# Minibinder variants against a putative zinc ribbon domain-containing protein

The target is a putative zinc ribbon domain-containing protein from Bacillota.

Target sequence: MKSQHCQSCGMPMEEPQRAKEKDGTVNEEYCLYCYEEGQFKQPEITMEQMIDICVPFMKESGMPEEQARALLQQQLPTLSRWKAAEA

Starting binder sequence: NDIREILRNLIRNARRILRLHRRARTEREELELEEKFYRVWQAYEALKWFLEQNGEITEEIARLMREFERVKEEVRREIRRAFRARQ

Structure prediction before any mutation:
């Protein structure tokens, strides 16, 4: 089943935002901003660093920075990329 | 931070993006607005996820969420039409 949210950054995904594998097939779990040609674009980044990247975009969208950070700190640990890393 | 005010801001931003996308004259303008919309949608989805986990959805919050969902669907249709036209 196709994921409705990127399992790395939490972004909602539709066809234009889905990443692709090296052979061009669509990746069903990650968005094109996080994953490219079968690999994470920043494979060594921590979950907290991912949050730091996402917070400014959510603030620009109309959510206070403190609220955005708190929400991502609750959401991202449930995503496949970070759930495995935390375990 | 008032969840209702955050929702109102997200709705306002989504509506602004819809208006601008309908008047966009170039593919570049369309793509820039589409990225901004996905960031608004990401913020909304994180908030929605949080509210569903914690059971804090009052009637007024539910009304604002339904309003955002309605605007979101209008923007999604606009983006899909533009995406297909660019293919």

All structures and binding changes are computational predictions, not measurements.

## 1. A46L

A46L greatly improves predicted binding relative to the starting design. On binder helix 2, A46 touches only target L71, whereas leucine also reaches L72 and Q75. The larger nonpolar side chain probably fills space against this leucine-bearing target helix. Binder E35, R39 and Q42 also gain contacts with target F57, M58 and G10, respectively. This variant becomes the baseline.

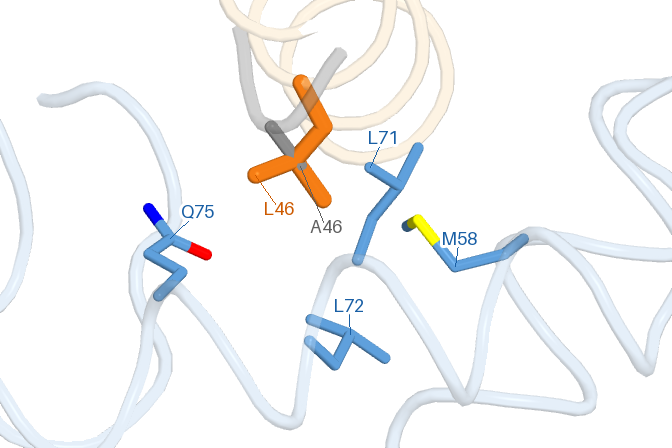
A46L beside target M58, L71, L72 and Q75, with the old side chain gray, the new one orange and target residues blue. Dashes in these pictures mark polar contacts in a single prediction; the text goes by what most predictions agree on, which may be fewer bonds.

## 2. R39F

With R39F in place, the binder is predicted to bind about as well as the baseline. On helix 2, arginine lies against target M11, F57 and M58. Phenylalanine trades M58 for C54, and binder E35 loses target F57. A positive charge therefore seems dispensable at this largely nonpolar site. The baseline keeps R39.

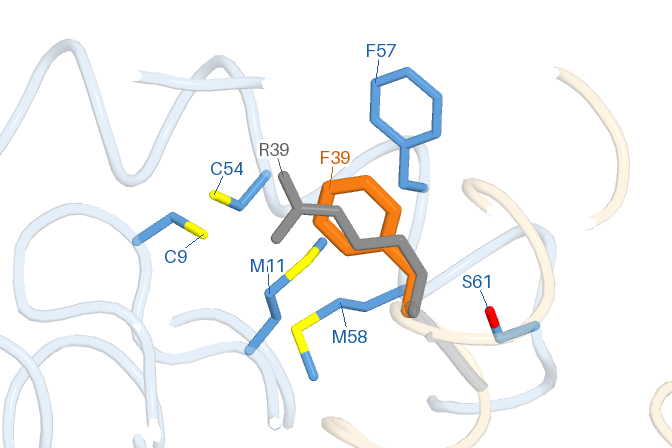
R39F among target M11, C54, F57 and M58.

## 3. W41Y

W41Y leaves predicted affinity roughly level. The smaller ring on helix 2 keeps target P12 but loses E14. Hydrogen bonds to target Y33 and H5 appear elsewhere, while binder Y38 loses its bond to target Q17 and binder R39 leaves target M58. These changes may offset one another, and W41 stays.

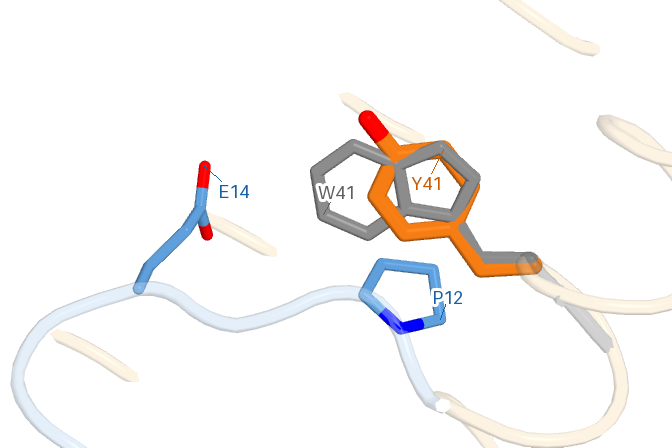
W41Y beside target P12 and E14.

## 4. R39M

If the binder takes on R39M, its engagement with the target is expected to weaken. Methionine retains target F57 and M58 but loses M11, without the C54 contact that phenylalanine makes. Poorer coverage of this patch may contribute. Binder E35 also loses target F57, although R39F tolerates that same loss. The baseline is unchanged.

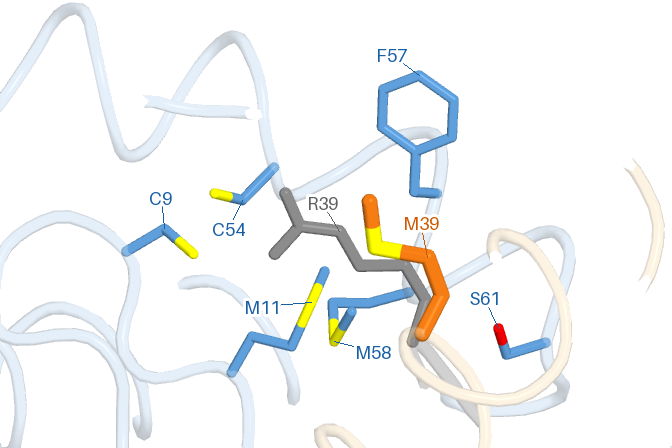
R39M among target M11, C54, F57 and M58.

## 5. N9Y

In the N9Y variant, the modelled interaction is weakened. On helix 1, asparagine touches target G62, and tyrosine extends to S61 as well. Binder Y38 gains contact with target E14, while binder E35 loses target F57. The contacts do not clearly explain the decline, and N9 is retained.

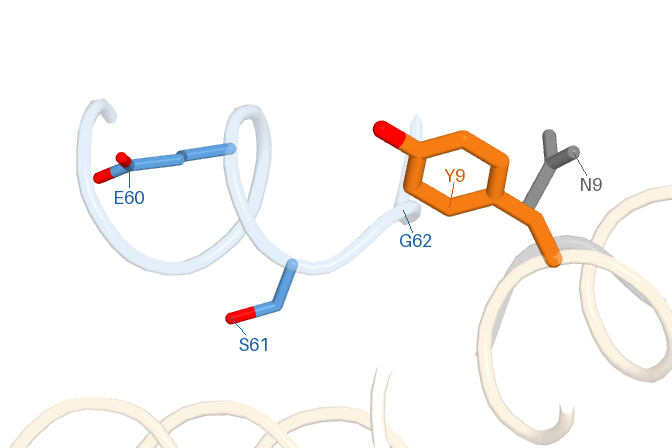
N9Y near target E60, S61 and G62.

## 6. V40A

Judged against the baseline, V40A improves predicted binding. On helix 2, valine rests against target S61 and makes a backbone hydrogen bond to it, whereas alanine only grazes it. Binder I6 gains target M63, binder L31 gains a backbone hydrogen bond to target Y33, and binder N13 exchanges its hydrogen bond to target S61 for simple contact. Binder R39 and Q42 lose target M58 and M11, respectively. The smaller side chain may let the surfaces settle together more easily. V40A joins the baseline.

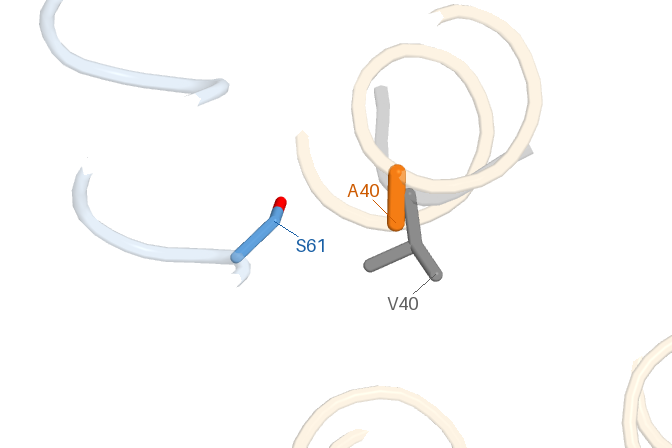
V40A beside target S61.

## 7. E45N

E45N leaves predicted binding essentially unchanged. Glutamate on helix 2 hydrogen-bonds to target H5, while the shorter asparagine scarcely reaches H5 or P12. That bond appears to contribute little. The baseline keeps E45.

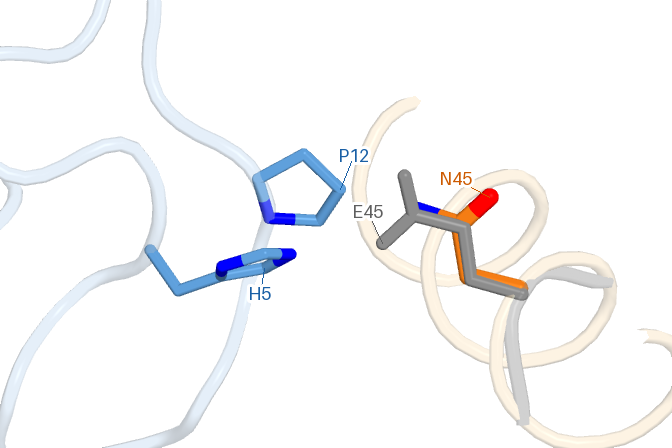
E45N near target H5 and P12.

## 8. I6V

With I6V in place, the binder is expected to bind much as before. Both side chains contact target M63 and P64 from helix 1, suggesting that the smaller branched residue suffices against this loop. The mutation is not carried forward.

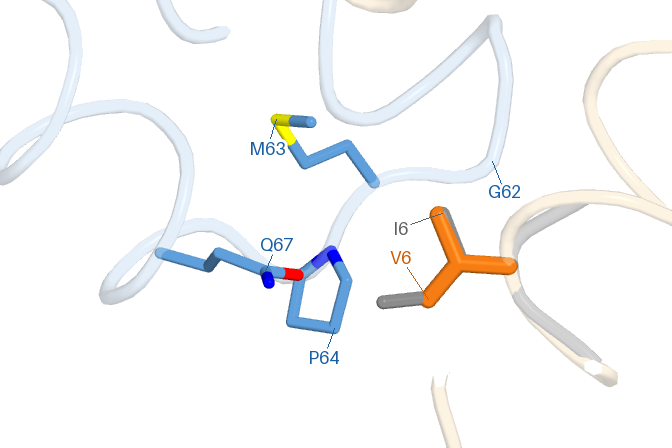
I6V near target G62, M63, P64 and Q67.

## 9. R39K/F50E

R39K/F50E gives a gain in predicted affinity. Both positions lie on helix 2. Lysine keeps arginine's current contacts with target C9, C54 and F57 but loses M11. Glutamate preserves phenylalanine's contact with target L71 and adds a hydrogen bond to Q67, whose amide can donate to a carboxylate. Elsewhere, binder E34 bonds to target Q17, binder Q42 regains target M11 and binder I6 loses target M63. Neither mutation can be credited alone, and both enter the baseline.

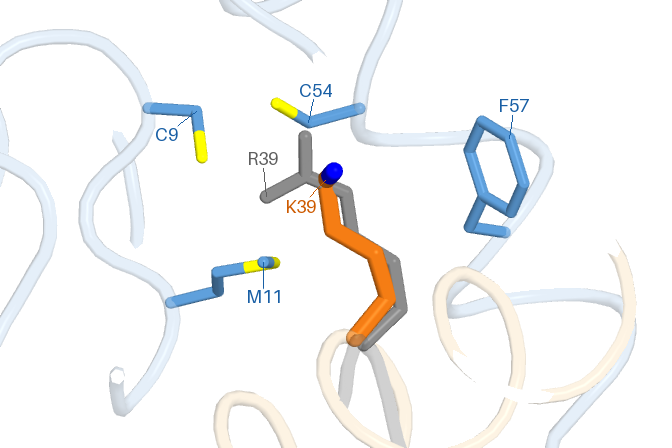
R39K among target C9, M11, C54 and F57.

## 10. L20R

If the binder takes on L20R, its modelled engagement is preserved. Neither residue makes a lasting target contact from this helix 1 position, which probably explains why the added charge matters little. L20 stays.

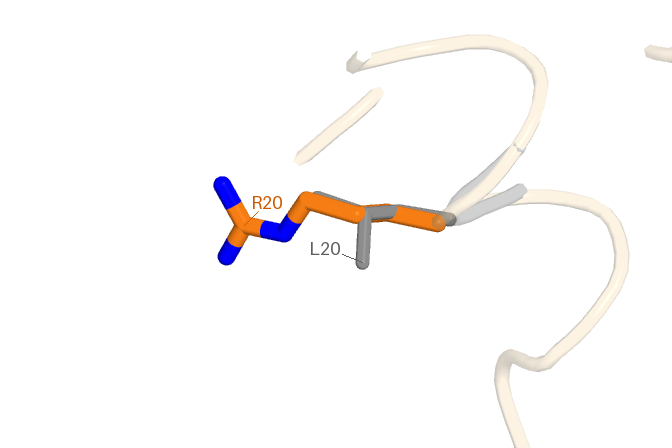
L20R, with no target residue close enough to be drawn.

## 11. K36N/E45D

In the K36N/E45D variant, the computed interaction is weakened. Both mutations shorten helix 2 side chains. Binder K36 lies against target F57 and forms a salt bridge with E60, but asparagine hardly reaches either. Aspartate at position 45 loses the hydrogen bond to target H5. Because E45N loses that bond without penalty, K36N is the likelier cause, although it is not tested alone. Neither mutation is kept.

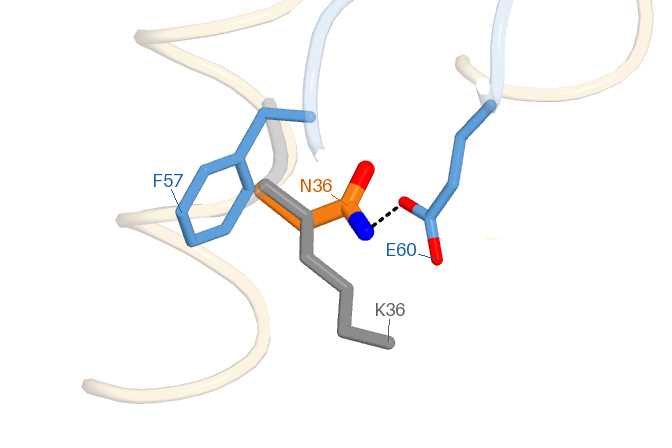
K36N beside target F57 and E60.

## 12. N9M

Compared with the baseline, N9M brings no appreciable change in predicted binding. Like asparagine, methionine contacts only target G62, which offers no side chain for a nonpolar partner to bury. The baseline retains N9.

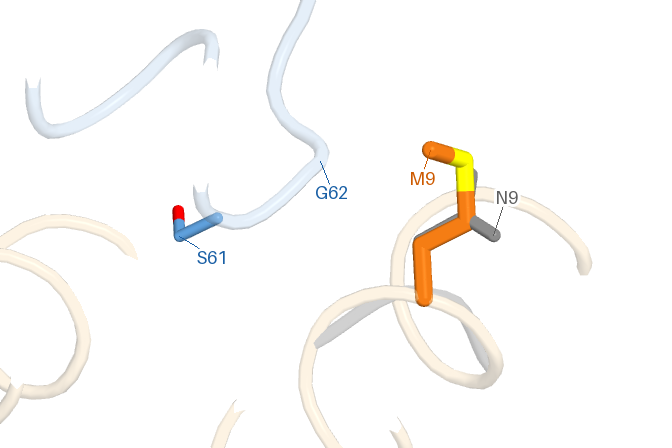
N9M near target S61 and G62.

## 13. F83Y

F83Y leaves computed binding about the same. Either ring rests against target E15 and P16 from helix 3, and the added hydroxyl finds no hydrogen-bond partner on the target. Binder Q42 loses target P12 at no evident cost. F83 stays.

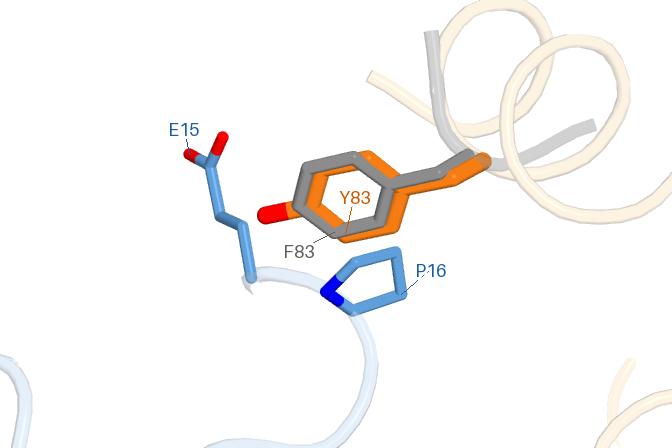
F83Y beside target E15 and P16.

## 14. N1F/K39W

With N1F/K39W in place, the binder is predicted to bind less well. In the binder's N-terminal loop, phenylalanine gives up asparagine's contact with target P64 and only brushes Q67. Tryptophan keeps target C9, C54 and F57 and adds M11. Although contacts form elsewhere with target M58, S61 and G62, binder L31 and E35 lose their backbone hydrogen bonds to target Y33, and binder E34 loses its bond to target Q17. The bulky indole may displace this stretch of helix 2, but the mutations' effects cannot be separated. The baseline stands.

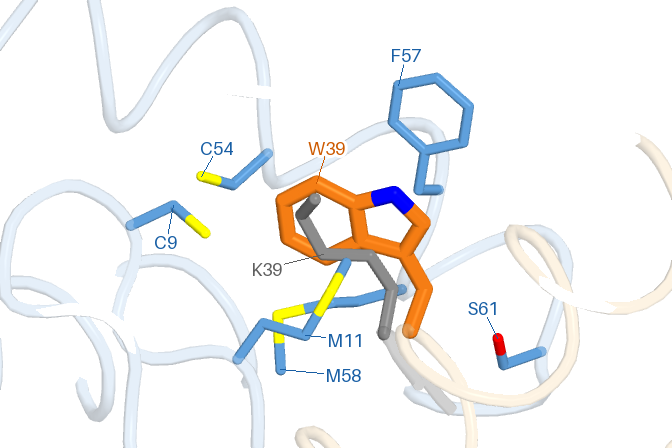
K39W among target C9, M11, C54 and F57.

## 15. E35R

E35R yields predicted affinity on a par with the baseline. Despite the charge reversal, this helix 2 position keeps its backbone hydrogen bond to target Y33 and its contacts with Y33 and F57, so charge seems unimportant here. Binder K39 shifts from target C54 to M11, and binder Q42 bonds to the backbone of target G10. E35 is retained.

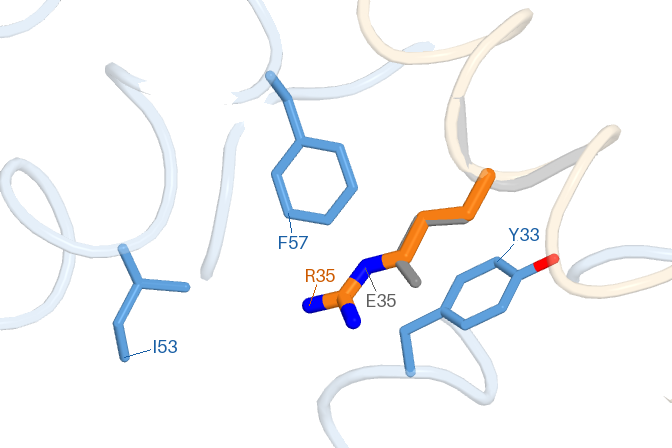
E35R near target Y33, I53 and F57.

## 16. L31R

If the binder takes on L31R, its engagement is expected to hold steady. The hydrogen bond from this helix 2 position to target Y33 persists, presumably because it uses the binder backbone. Binder E34 loses its bond to target Q17 without apparent penalty. The mutation is not adopted.

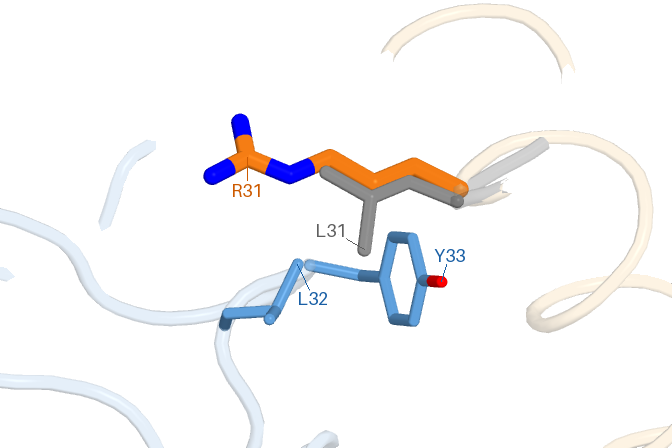
L31R beside target L32 and Y33.

## Final design and target preferences

The best design carries R39K/V40A/A46L/F50E. It is predicted to bind far better than the starting design, and its interface is modelled with confidence.

Final binder sequence: NDIREILRNLIRNARRILRLHRRARTEREELELEEKFYKAWQAYELLKWELEQNGEITEEIARLMREFERVKEEVRREIRRAFRARQ

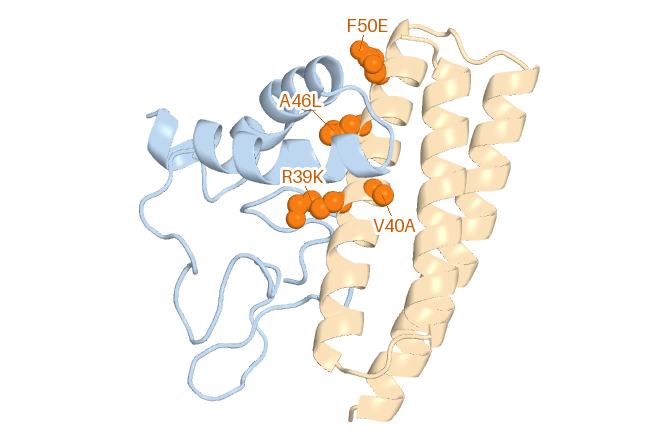
The final complex, with the target pale blue, the binder pale orange and the R39K/V40A/A46L/F50E side chains as orange spheres.

The predictions favor an interface carried by binder helix 2. The clearest preferences are for leucine over alanine at position 46, against target L71, L72 and Q75, and for a small residue at position 40, opposite target S61. Binder K39, against target C9, C54 and F57, and binder E50, bonded to target Q67, are favored as a pair. A long, positive side chain at position 36, within reach of target E60, is probably worth keeping.

Binder Y38 and Q42 combine close contact around target M11 and P12 with hydrogen bonding, binder A43 meets target M58 and M63, and binder R76 forms a salt bridge with target E14. These positions are not varied, so their importance is inferred from contacts alone. Binder positions 6, 20, 31, 35, 41, 45 and 83 tolerate the single mutations tested, without predicted benefit.

The predictions disfavor methionine at binder position 39, tyrosine at position 9, and the combinations K36N/E45D and N1F/K39W. Added bulk is favored only locally, and a side chain that touches more of the target does not necessarily improve predicted binding.